Binder replacements against a Poribacteria dioxygenase family protein

The target was a phytanoyl-CoA dioxygenase family protein from Poribacteria bacterium.

Target sequence: MRERALVDALAHPQILDVIEALIGKRLRYHLCTLLVNSERKPYHIRWHRDTAADGEIPLERLLSGLRNHVQLNGALYDDETLYIVPGSHRRELTDAERTVLQETPMAEMPNQLAVKLKAGDIVFYNSRIIHKGYNLTGAKRQTLHYAVLVAPPEGTPLNDKGVESQAWLNEPNFLGSLPPRLKPLFDNWLKYG

Starting minibinder sequence: MVVILRGGAIPPDIRRRLIRRIERALEASGDIEPGLYVIEFTDDPDDPESARVRRRREDDPDH

In silico complex, binder last:
């Protein structure tokens, strides 16, 4: 049995149209995984920015990254476990945020917001937003995580480092069966990682 | 930028098929310890249980 449900989700026009509206048409696949909690156990994943657990990213880097990628969470069940600090991806940390991120990363964050999703909803966000995963009750959660980058310009040196980390996707049957709207994303992934 | 698509942004038939595939992968893994897991599907048409089920690492998408 071929796994078409994942490809069908990634290629869905409603999803791809939003990605293009947010970051343009020059796209590159980055990552797609499914996060699940087994046996309905509560969990608490600390506040962080992706790739910067202490939250320290220079303002120049935050601003240059505002439209260079998008991440999304697709809720397969009702899901209230994503917490964010709205707007934090476009500015450096406040002193209060730094204290939480670096000293008490399980504590309440100023201006935190729980992102409340019904089954089938999708939230799109910048990965540098201050965020955490918190499942107080152990509610069943199955989440589609999908990340797309802007592809580098023509002539950029090839880089297959990202391809090696997901080498199972570099398969002729998979790549050859991609819907037309996904093919450019994976072509760019093969070139630039 | 935070954008939410509501009302079946993931079509219900696709959502149901993903759920079914996830549940099969968890059952086939035999890994029943409590915790957060990441499932990475391989697209092997000859093996419908070809999925990688592993514990979530700190550097995984967690949200």
């Amino acid at each position: 049995m071929r796994e078409r449900a994942l490809v069908d989700a990634l290629a869905h026009p409603q999803i791809l149209d939003v990605i293009e509206a947010l970051i343009g048409k020059r796209l590159r696949y980055h990552l797609c995984t499914l996060l699940v909690n087994s046996e309905r156990k509560p969990y608490h994943i600390r506040w962080h920015r992706d790739t910067a657990a202490d939250g320290e990213i220079p303002l120049e880097r935050l601003l240059s990254g505002l439209r260079n990628h998008v991440q999304l969470n697709g809720a397969l069940y009702d899901d209230e476990t994503l917490y964010i600090v709205p707007g934090s991806h476009r500015r450096e940390l406040t002193d209060a945020e730094r204290t939480v991120l670096q000293e008490t990363p399980m504590a309440e964050m100023p201006n935190q917001l729980a992102v409340k999703l019904k089954a089938g909803d999708i939230v799109f966000y910048n990965s540098r937003i201050i965020h955490k995963g918190y499942n107080l009750t152990g509610a069943k959660r199955q989440t589609l995580h999908y990340a797309v980058l802007v592809a580098p310009p023509e002539g950029t040196p090839l880089n297959d480092k990202g391809v090696e980390s997901q080498a199972w996707l570099n398969e002729p049957n998979f790549l050859g069966s991609l819907p037309p709207r996904l093919k450019p994303l994976f072509d760019n992934w093969l070139k630039y990682g | 930028m935070v954008v939410i698509l509501r009302g079946g942004a993931i079509p219900p038939d696709i959502r149901r098929r993903l759920i079914r595939r996830i549940e099969r992968a968890l059952e086939a893994s035999g890994d029943i310890e409590p915790g957060l897991y990441v499932i990475e599907f391989t697209d092997d048409p000859d093996d419908p249980e070809s999925a990688r089920v592993r514990r979530r690492r700190e550097d995984d998408p967690d949200h």

All structures and outcomes here were computed predictions, and none was confirmed by experiment.

1. R21A/F41N ranked about level with the starting design, which remained the incumbent. In the binder's second strand, Phe41 had rested against target Leu6 and Leu34; Asn41 instead hydrogen-bonded to the backbone of target Met1 and Arg2. Helical Ala21 touched target Met1 and Glu3. These new contacts may have offset the lost hydrophobic packing.

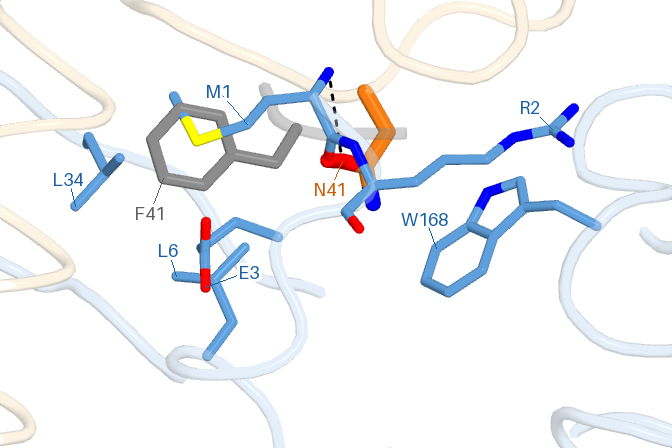
F41N, with the old side chain gray, the new one orange, and target residues including Met1, Arg2, Leu6 and Leu34 blue. Each close-up shows one of several predicted models, with close polar atoms joined by dashes; the text follows the consensus of the predictions, so the two can differ.

2. T42W/E49A ranked higher and became the incumbent. At binder loop position 42, tryptophan lay against target Trp168 as threonine had, perhaps offering it a broader nonpolar face. Loop position 49 made no consistent target contact before or after, although neither replacement was tested alone.

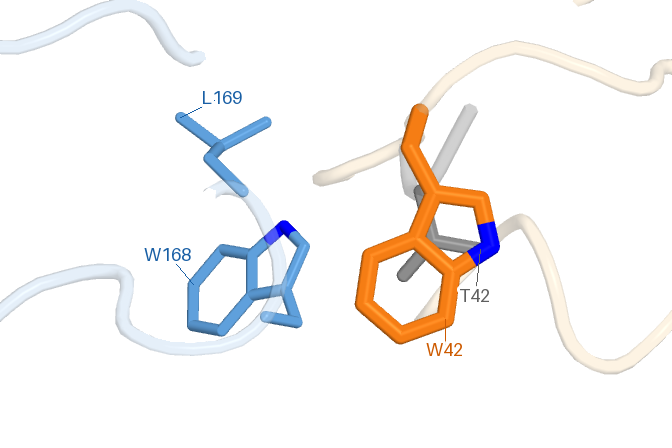
T42W with target Trp168 and Leu169.

3. I22Y/D43N was predicted to bind far more weakly. In the binder's helix, Ile22 had contacted target Leu34 and Gln142, whereas Tyr22 met Val36 and Gln142. Loop residue Asn43 gained a hydrogen bond to the backbone of target Trp168, but binder Phe41 also left Leu34. Disturbed packing around that leucine was a plausible cause.

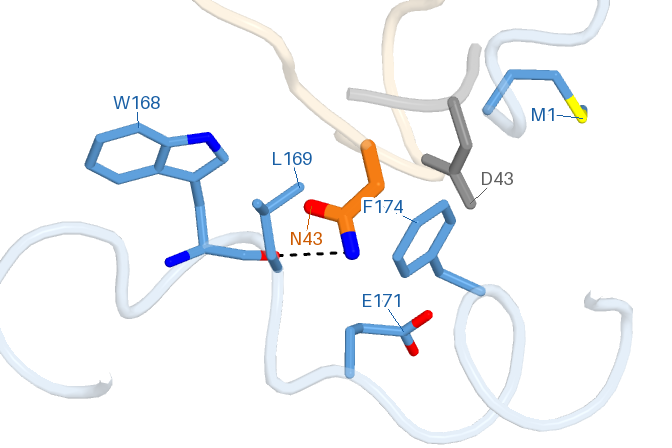
D43N with target Trp168 and Phe174, the old binder superimposed on the new pose.

4. L5I/I32A was predicted to be neutral and was not kept. In the binder's first strand, Ile5 preserved the backbone hydrogen bond to target Ile122 and the packing against Phe124, while losing Gln14 and Val18. Loop residue Ile32 had only grazed target Ser38, so shortening it presumably cost little.

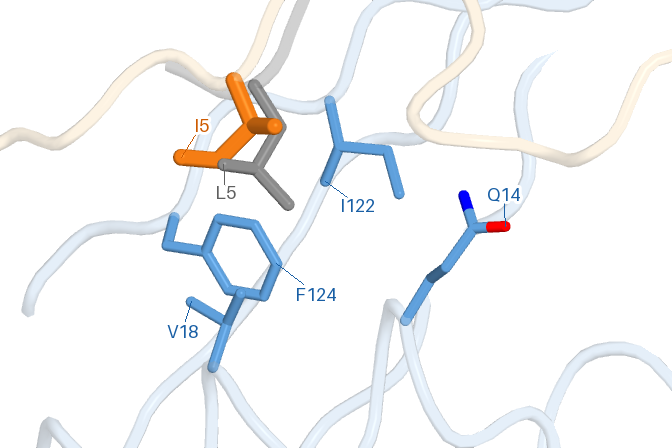
L5I with target Gln14, Val18, Ile122 and Phe124.

5. I19Y/D62L ranked lower. Helical Tyr19 stayed against target Leu76 and Tyr77 and bonded to the Leu76 backbone, while binder Arg15 lost its own bond there. In the binder's tail, Asp62 had hydrogen-bonded to target His48; Leu62 lay against Leu35 and His145 instead. Either rearrangement could have been responsible.

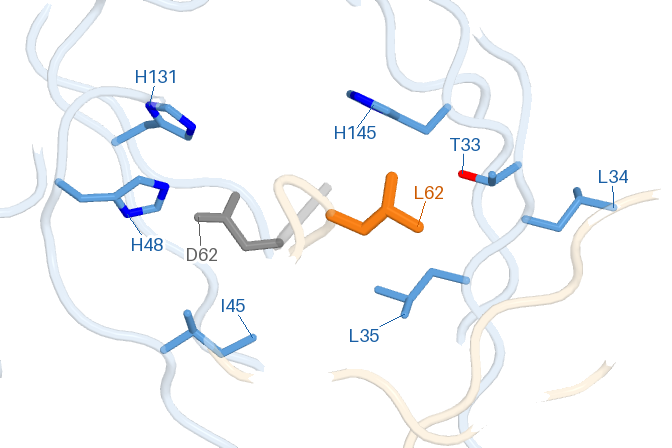
D62L with target Leu35, Ile45, His48 and His145.

6. L18Q/L36I was predicted to be strongly deleterious, and the binder could not be placed reliably. Helical Leu18 had occupied a nonpolar patch of target Ala5, Leu6 and Leu76, likely a poor home for an amide. Strand residue Leu36, previously against target Asn37 and Tyr43, also changed, leaving the cause uncertain.

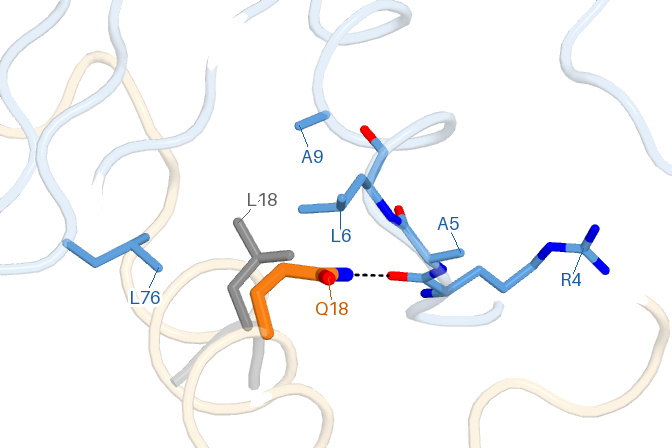
L18Q with target Ala5, Leu6 and Leu76.

7. P11E/D62L ranked far below the incumbent. Glu11, in the loop before the binder's helix, kept proline's contact with target His12 and added a hydrogen bond to it. Leu62 again gave up target His48, this time meeting Thr33 and His145. Losing proline's rigidity may have mattered, but the contacts did not explain so large a drop.

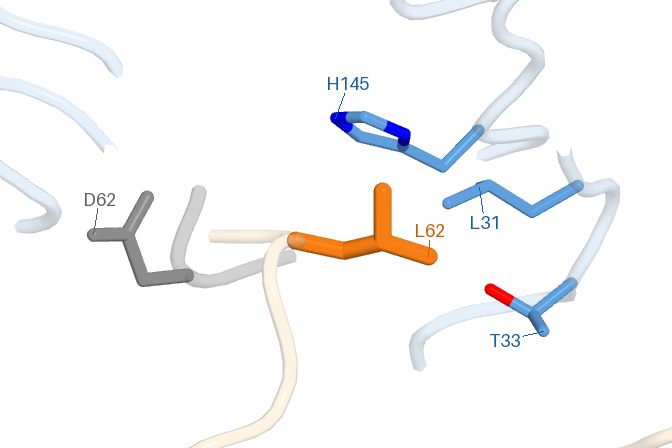
D62L with target Leu31, Thr33 and His145, the old binder superimposed on the new pose.

8. A9E/P11F/L18F was expected to hurt greatly, and yielded no trustworthy placement. Binder Ala9 and Pro11 had fitted against target Ile122 and His12, respectively, and Leu18 against its nonpolar patch. All three side chains grew, so crowding was possible, though no single replacement could be blamed.

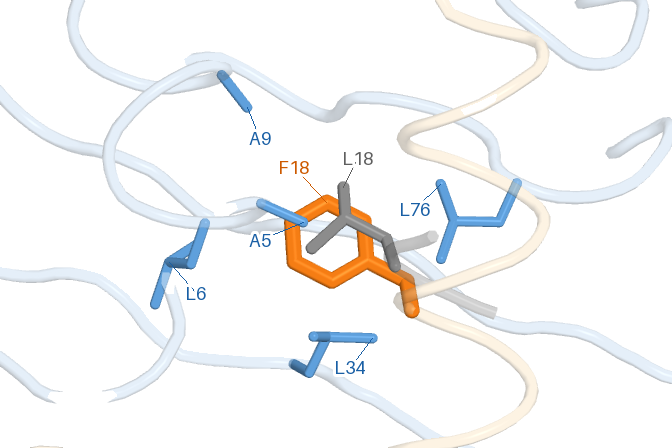
L18F with target Ala5, Leu6, Leu34 and Leu76.

9. For I14L/I22R/P34R, the prediction was weaker binding. Helical Leu14 retained target Asp8 and Ala9, and loop residue Arg34 retained target Glu39. Binder Arg22 hydrogen-bonded to target Gln142 but brought a positive charge near Lys140 and against nonpolar Leu34 and Val36, probably an unfavorable setting.

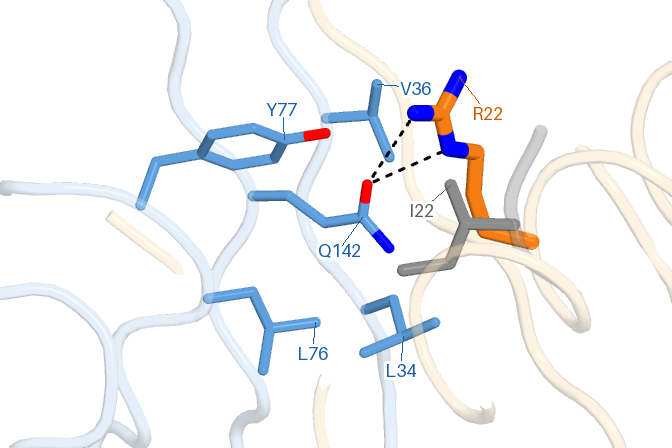
I22R with target Leu34, Val36 and Gln142.

10. G8N/P61S/H63F was predicted to bind more tightly and became the incumbent. In the binder's tail, Ser61 exchanged proline's packing against target Leu31 and His145 for a hydrogen bond to Asp50. His63 had contacted target Leu82, Tyr125 and His131; Phe63 lay against Ile45 and Gly133. Loop residue Asn8 only brushed the target. A small hydrogen-bonding residue and a nonpolar ring may have suited the tail's site, but their effects were not separated.

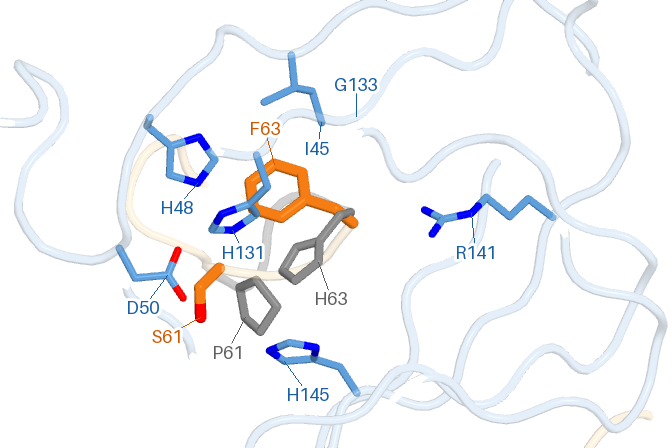
H63F and P61S with target Ile45, Asp50, His131, Gly133 and His145.

11. R15W/P48L left the ranking essentially unchanged and was dropped. Helical Trp15 lost arginine's hydrogen bond to the backbone of target Leu76 but reached Gly120, Ile122 and Leu144. Loop residue Leu48 newly met target Trp168, Phe174 and Trp189. Binder Ala9 meanwhile lost its hold on target Gly120 and Ile122, possibly cancelling the gains.

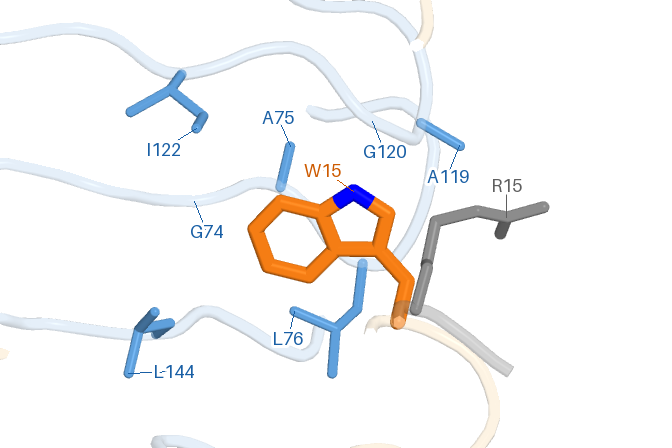
R15W with target Leu76, Gly120, Ile122 and Leu144.

12. L36G/F63L was predicted to be deleterious. Glycine removed the binder side chain that had covered target Asn37 and Tyr43, and may have loosened the second strand. In the tail, Leu63 touched target His145 in place of Ile45 and Gly133. Either loss of packing could have contributed.

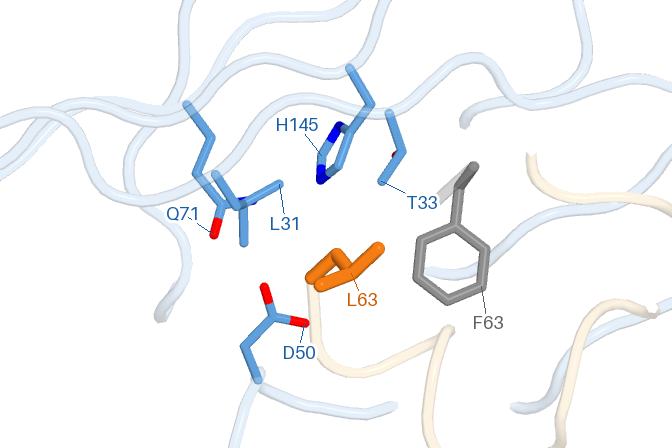
F63L with target Thr33, Asp50 and His145, the old binder superimposed on the new pose.

13. V3I/F41A/S61D ranked alongside the incumbent, which stayed. Strand residue Ile3 kept its backbone pairing with target Phe124. Binder Ala41 lost target Leu10, Leu169 and Phe174 but gained a backbone hydrogen bond with Cys32, suggesting that the ring was dispensable here. Binder Asp61 approached the like-charged target Asp50, perhaps compensated by a bond to the Thr51 backbone.

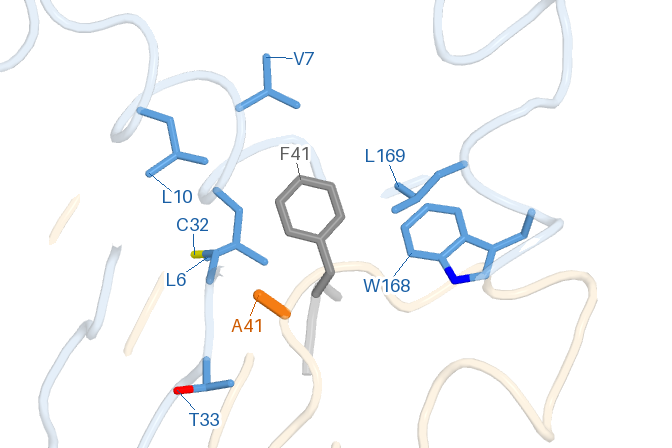
F41A with target Leu6, Leu10, Cys32 and Leu169.

14. V3N/S61Q/F63Y was expected neither to help nor to hurt, and was not retained. Binder Asn3 still paired with the backbone of target Phe124. In the tail, Gln61 touched target Asp50 without serine's hydrogen bond, while Tyr63 left Ile45 and bonded to His48 and Asp50, apparently an even exchange.

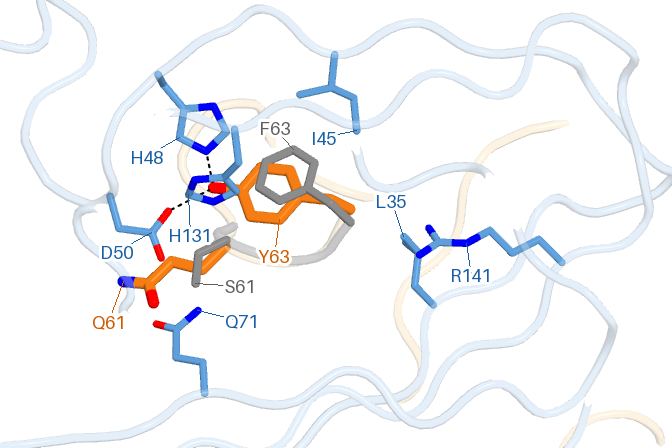
F63Y and S61Q with target Ile45, His48, Asp50 and His131.

15. I4L/R6H was predicted to be neutral, leaving the incumbent in place. Strand residue Leu4 kept target Val123 but lost Leu117. In the following loop, His6 replaced arginine's salt bridge to target Asp121 with a hydrogen bond, so a polar partner seemed sufficient.

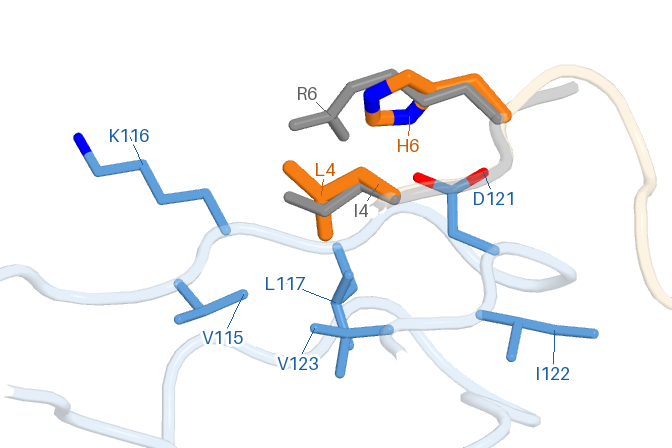
I4L and R6H with target Leu117, Asp121 and Val123.

16. E23R/R56W ranked about the same and was set aside. Reversing the charge at binder helix position 23 removed a salt bridge to target Lys140 and a hydrogen bond to Gln142. Loop residue Trp56 kept target Ile45 but lost Leu35. The polar contacts of Glu23 therefore appeared expendable.

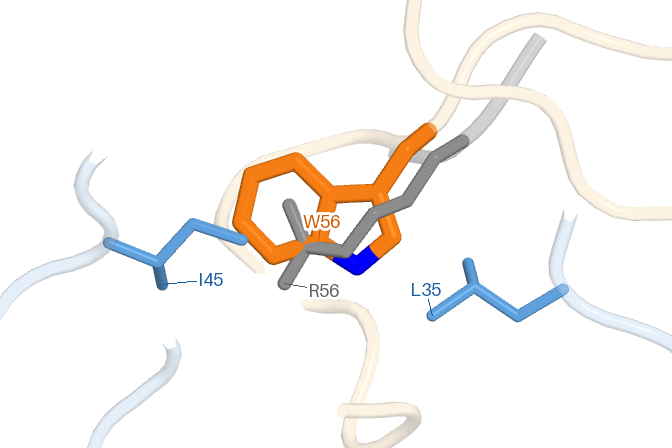
R56W with target Leu35 and Ile45.

17. D43A/D62S was predicted to be beneficial and became the incumbent. Binder loop position 43 had no stable target contact in either form, and Ser62 touched target His145 just as aspartate had, so direct contacts did not explain the gain. Removing two negative charges may have let the binder settle differently: its Leu26, Glu40 and Phe41 gained contacts with target Val36, Thr33 and Glu3, respectively.

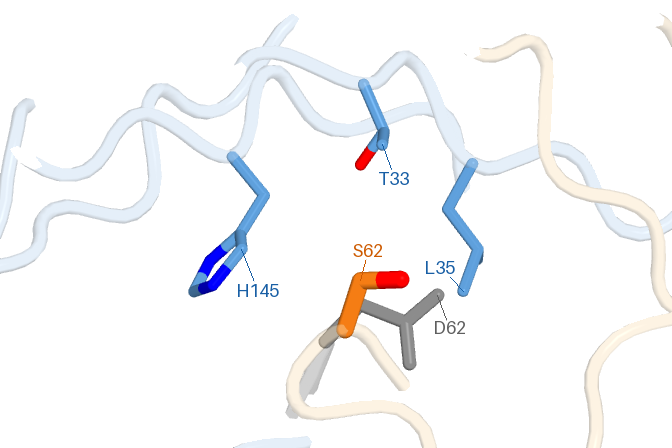
D62S with target Thr33, Leu35 and His145.

18. R21Y/I22A/R56Q ranked lower. Helical Tyr21 traded a salt bridge with target Glu3 for added packing against Leu6 and Leu34. Binder Ala22 scarcely reached target Leu34, Val36 and Gln142, which isoleucine had covered, and loop residue Gln56 lost target Ile45. An underfilled site at position 22 was one likely contributor.

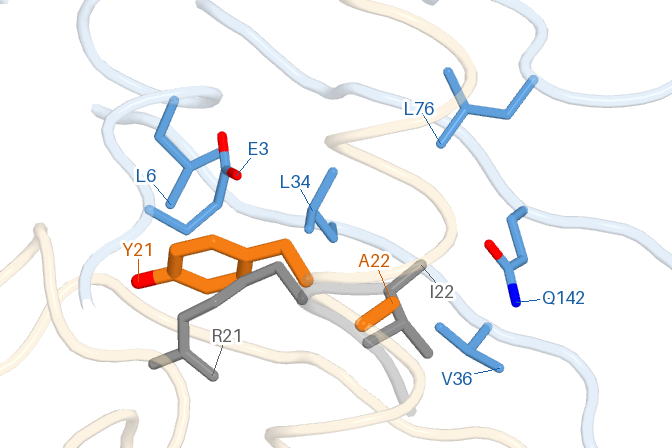
I22A and R21Y with target Glu3, Leu6, Leu34, Val36 and Gln142.

The best design was mutant 17, which carried G8N/T42W/D43A/E49A/P61S/D62S/H63F. It ranked far higher than the start, and its interface was predicted with confidence.

Final sequence: MVVILRGNAIPPDIRRRLIRRIERALEASGDIEPGLYVIEFWADPDDPASARVRRRREDDSSF

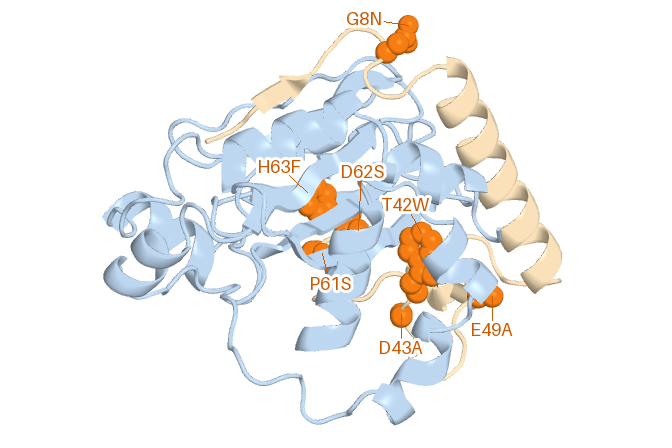
The whole final complex, with the target pale blue, the binder pale orange and the side chains that differ from the start as orange spheres.

The predictions favored a binder that paired two strands with the target's backbone: binder positions 3 and 5 with target Phe124 and Ile122, and positions 37, 39 and 41 with target Val36, Leu34 and Cys32. Side chains at 3, 5 and 41 tolerated the changes tried. The helix appeared more demanding, favoring medium-sized aliphatic residues: Leu18 against target Ala5, Leu6 and Leu76, and Ile22 against target Leu34, Val36 and Gln142.

The favored binder also had a large aromatic residue at 42, where tryptophan finally lay among target Leu6, Val7, Leu10, Phe174 and Trp189, with alanine beside it at 43. Its tail placed small polar residues at 61 and 62 against target His145, and an aromatic ring at 63 among target Ile45, Leu82 and His131. The predictions disfavored mutants with glutamine or phenylalanine at binder position 18; tyrosine, arginine or alanine at 22; leucine at 62; or a replacement of Pro11 or Leu36. Because every mutant combined replacements, these preferences remained inferences.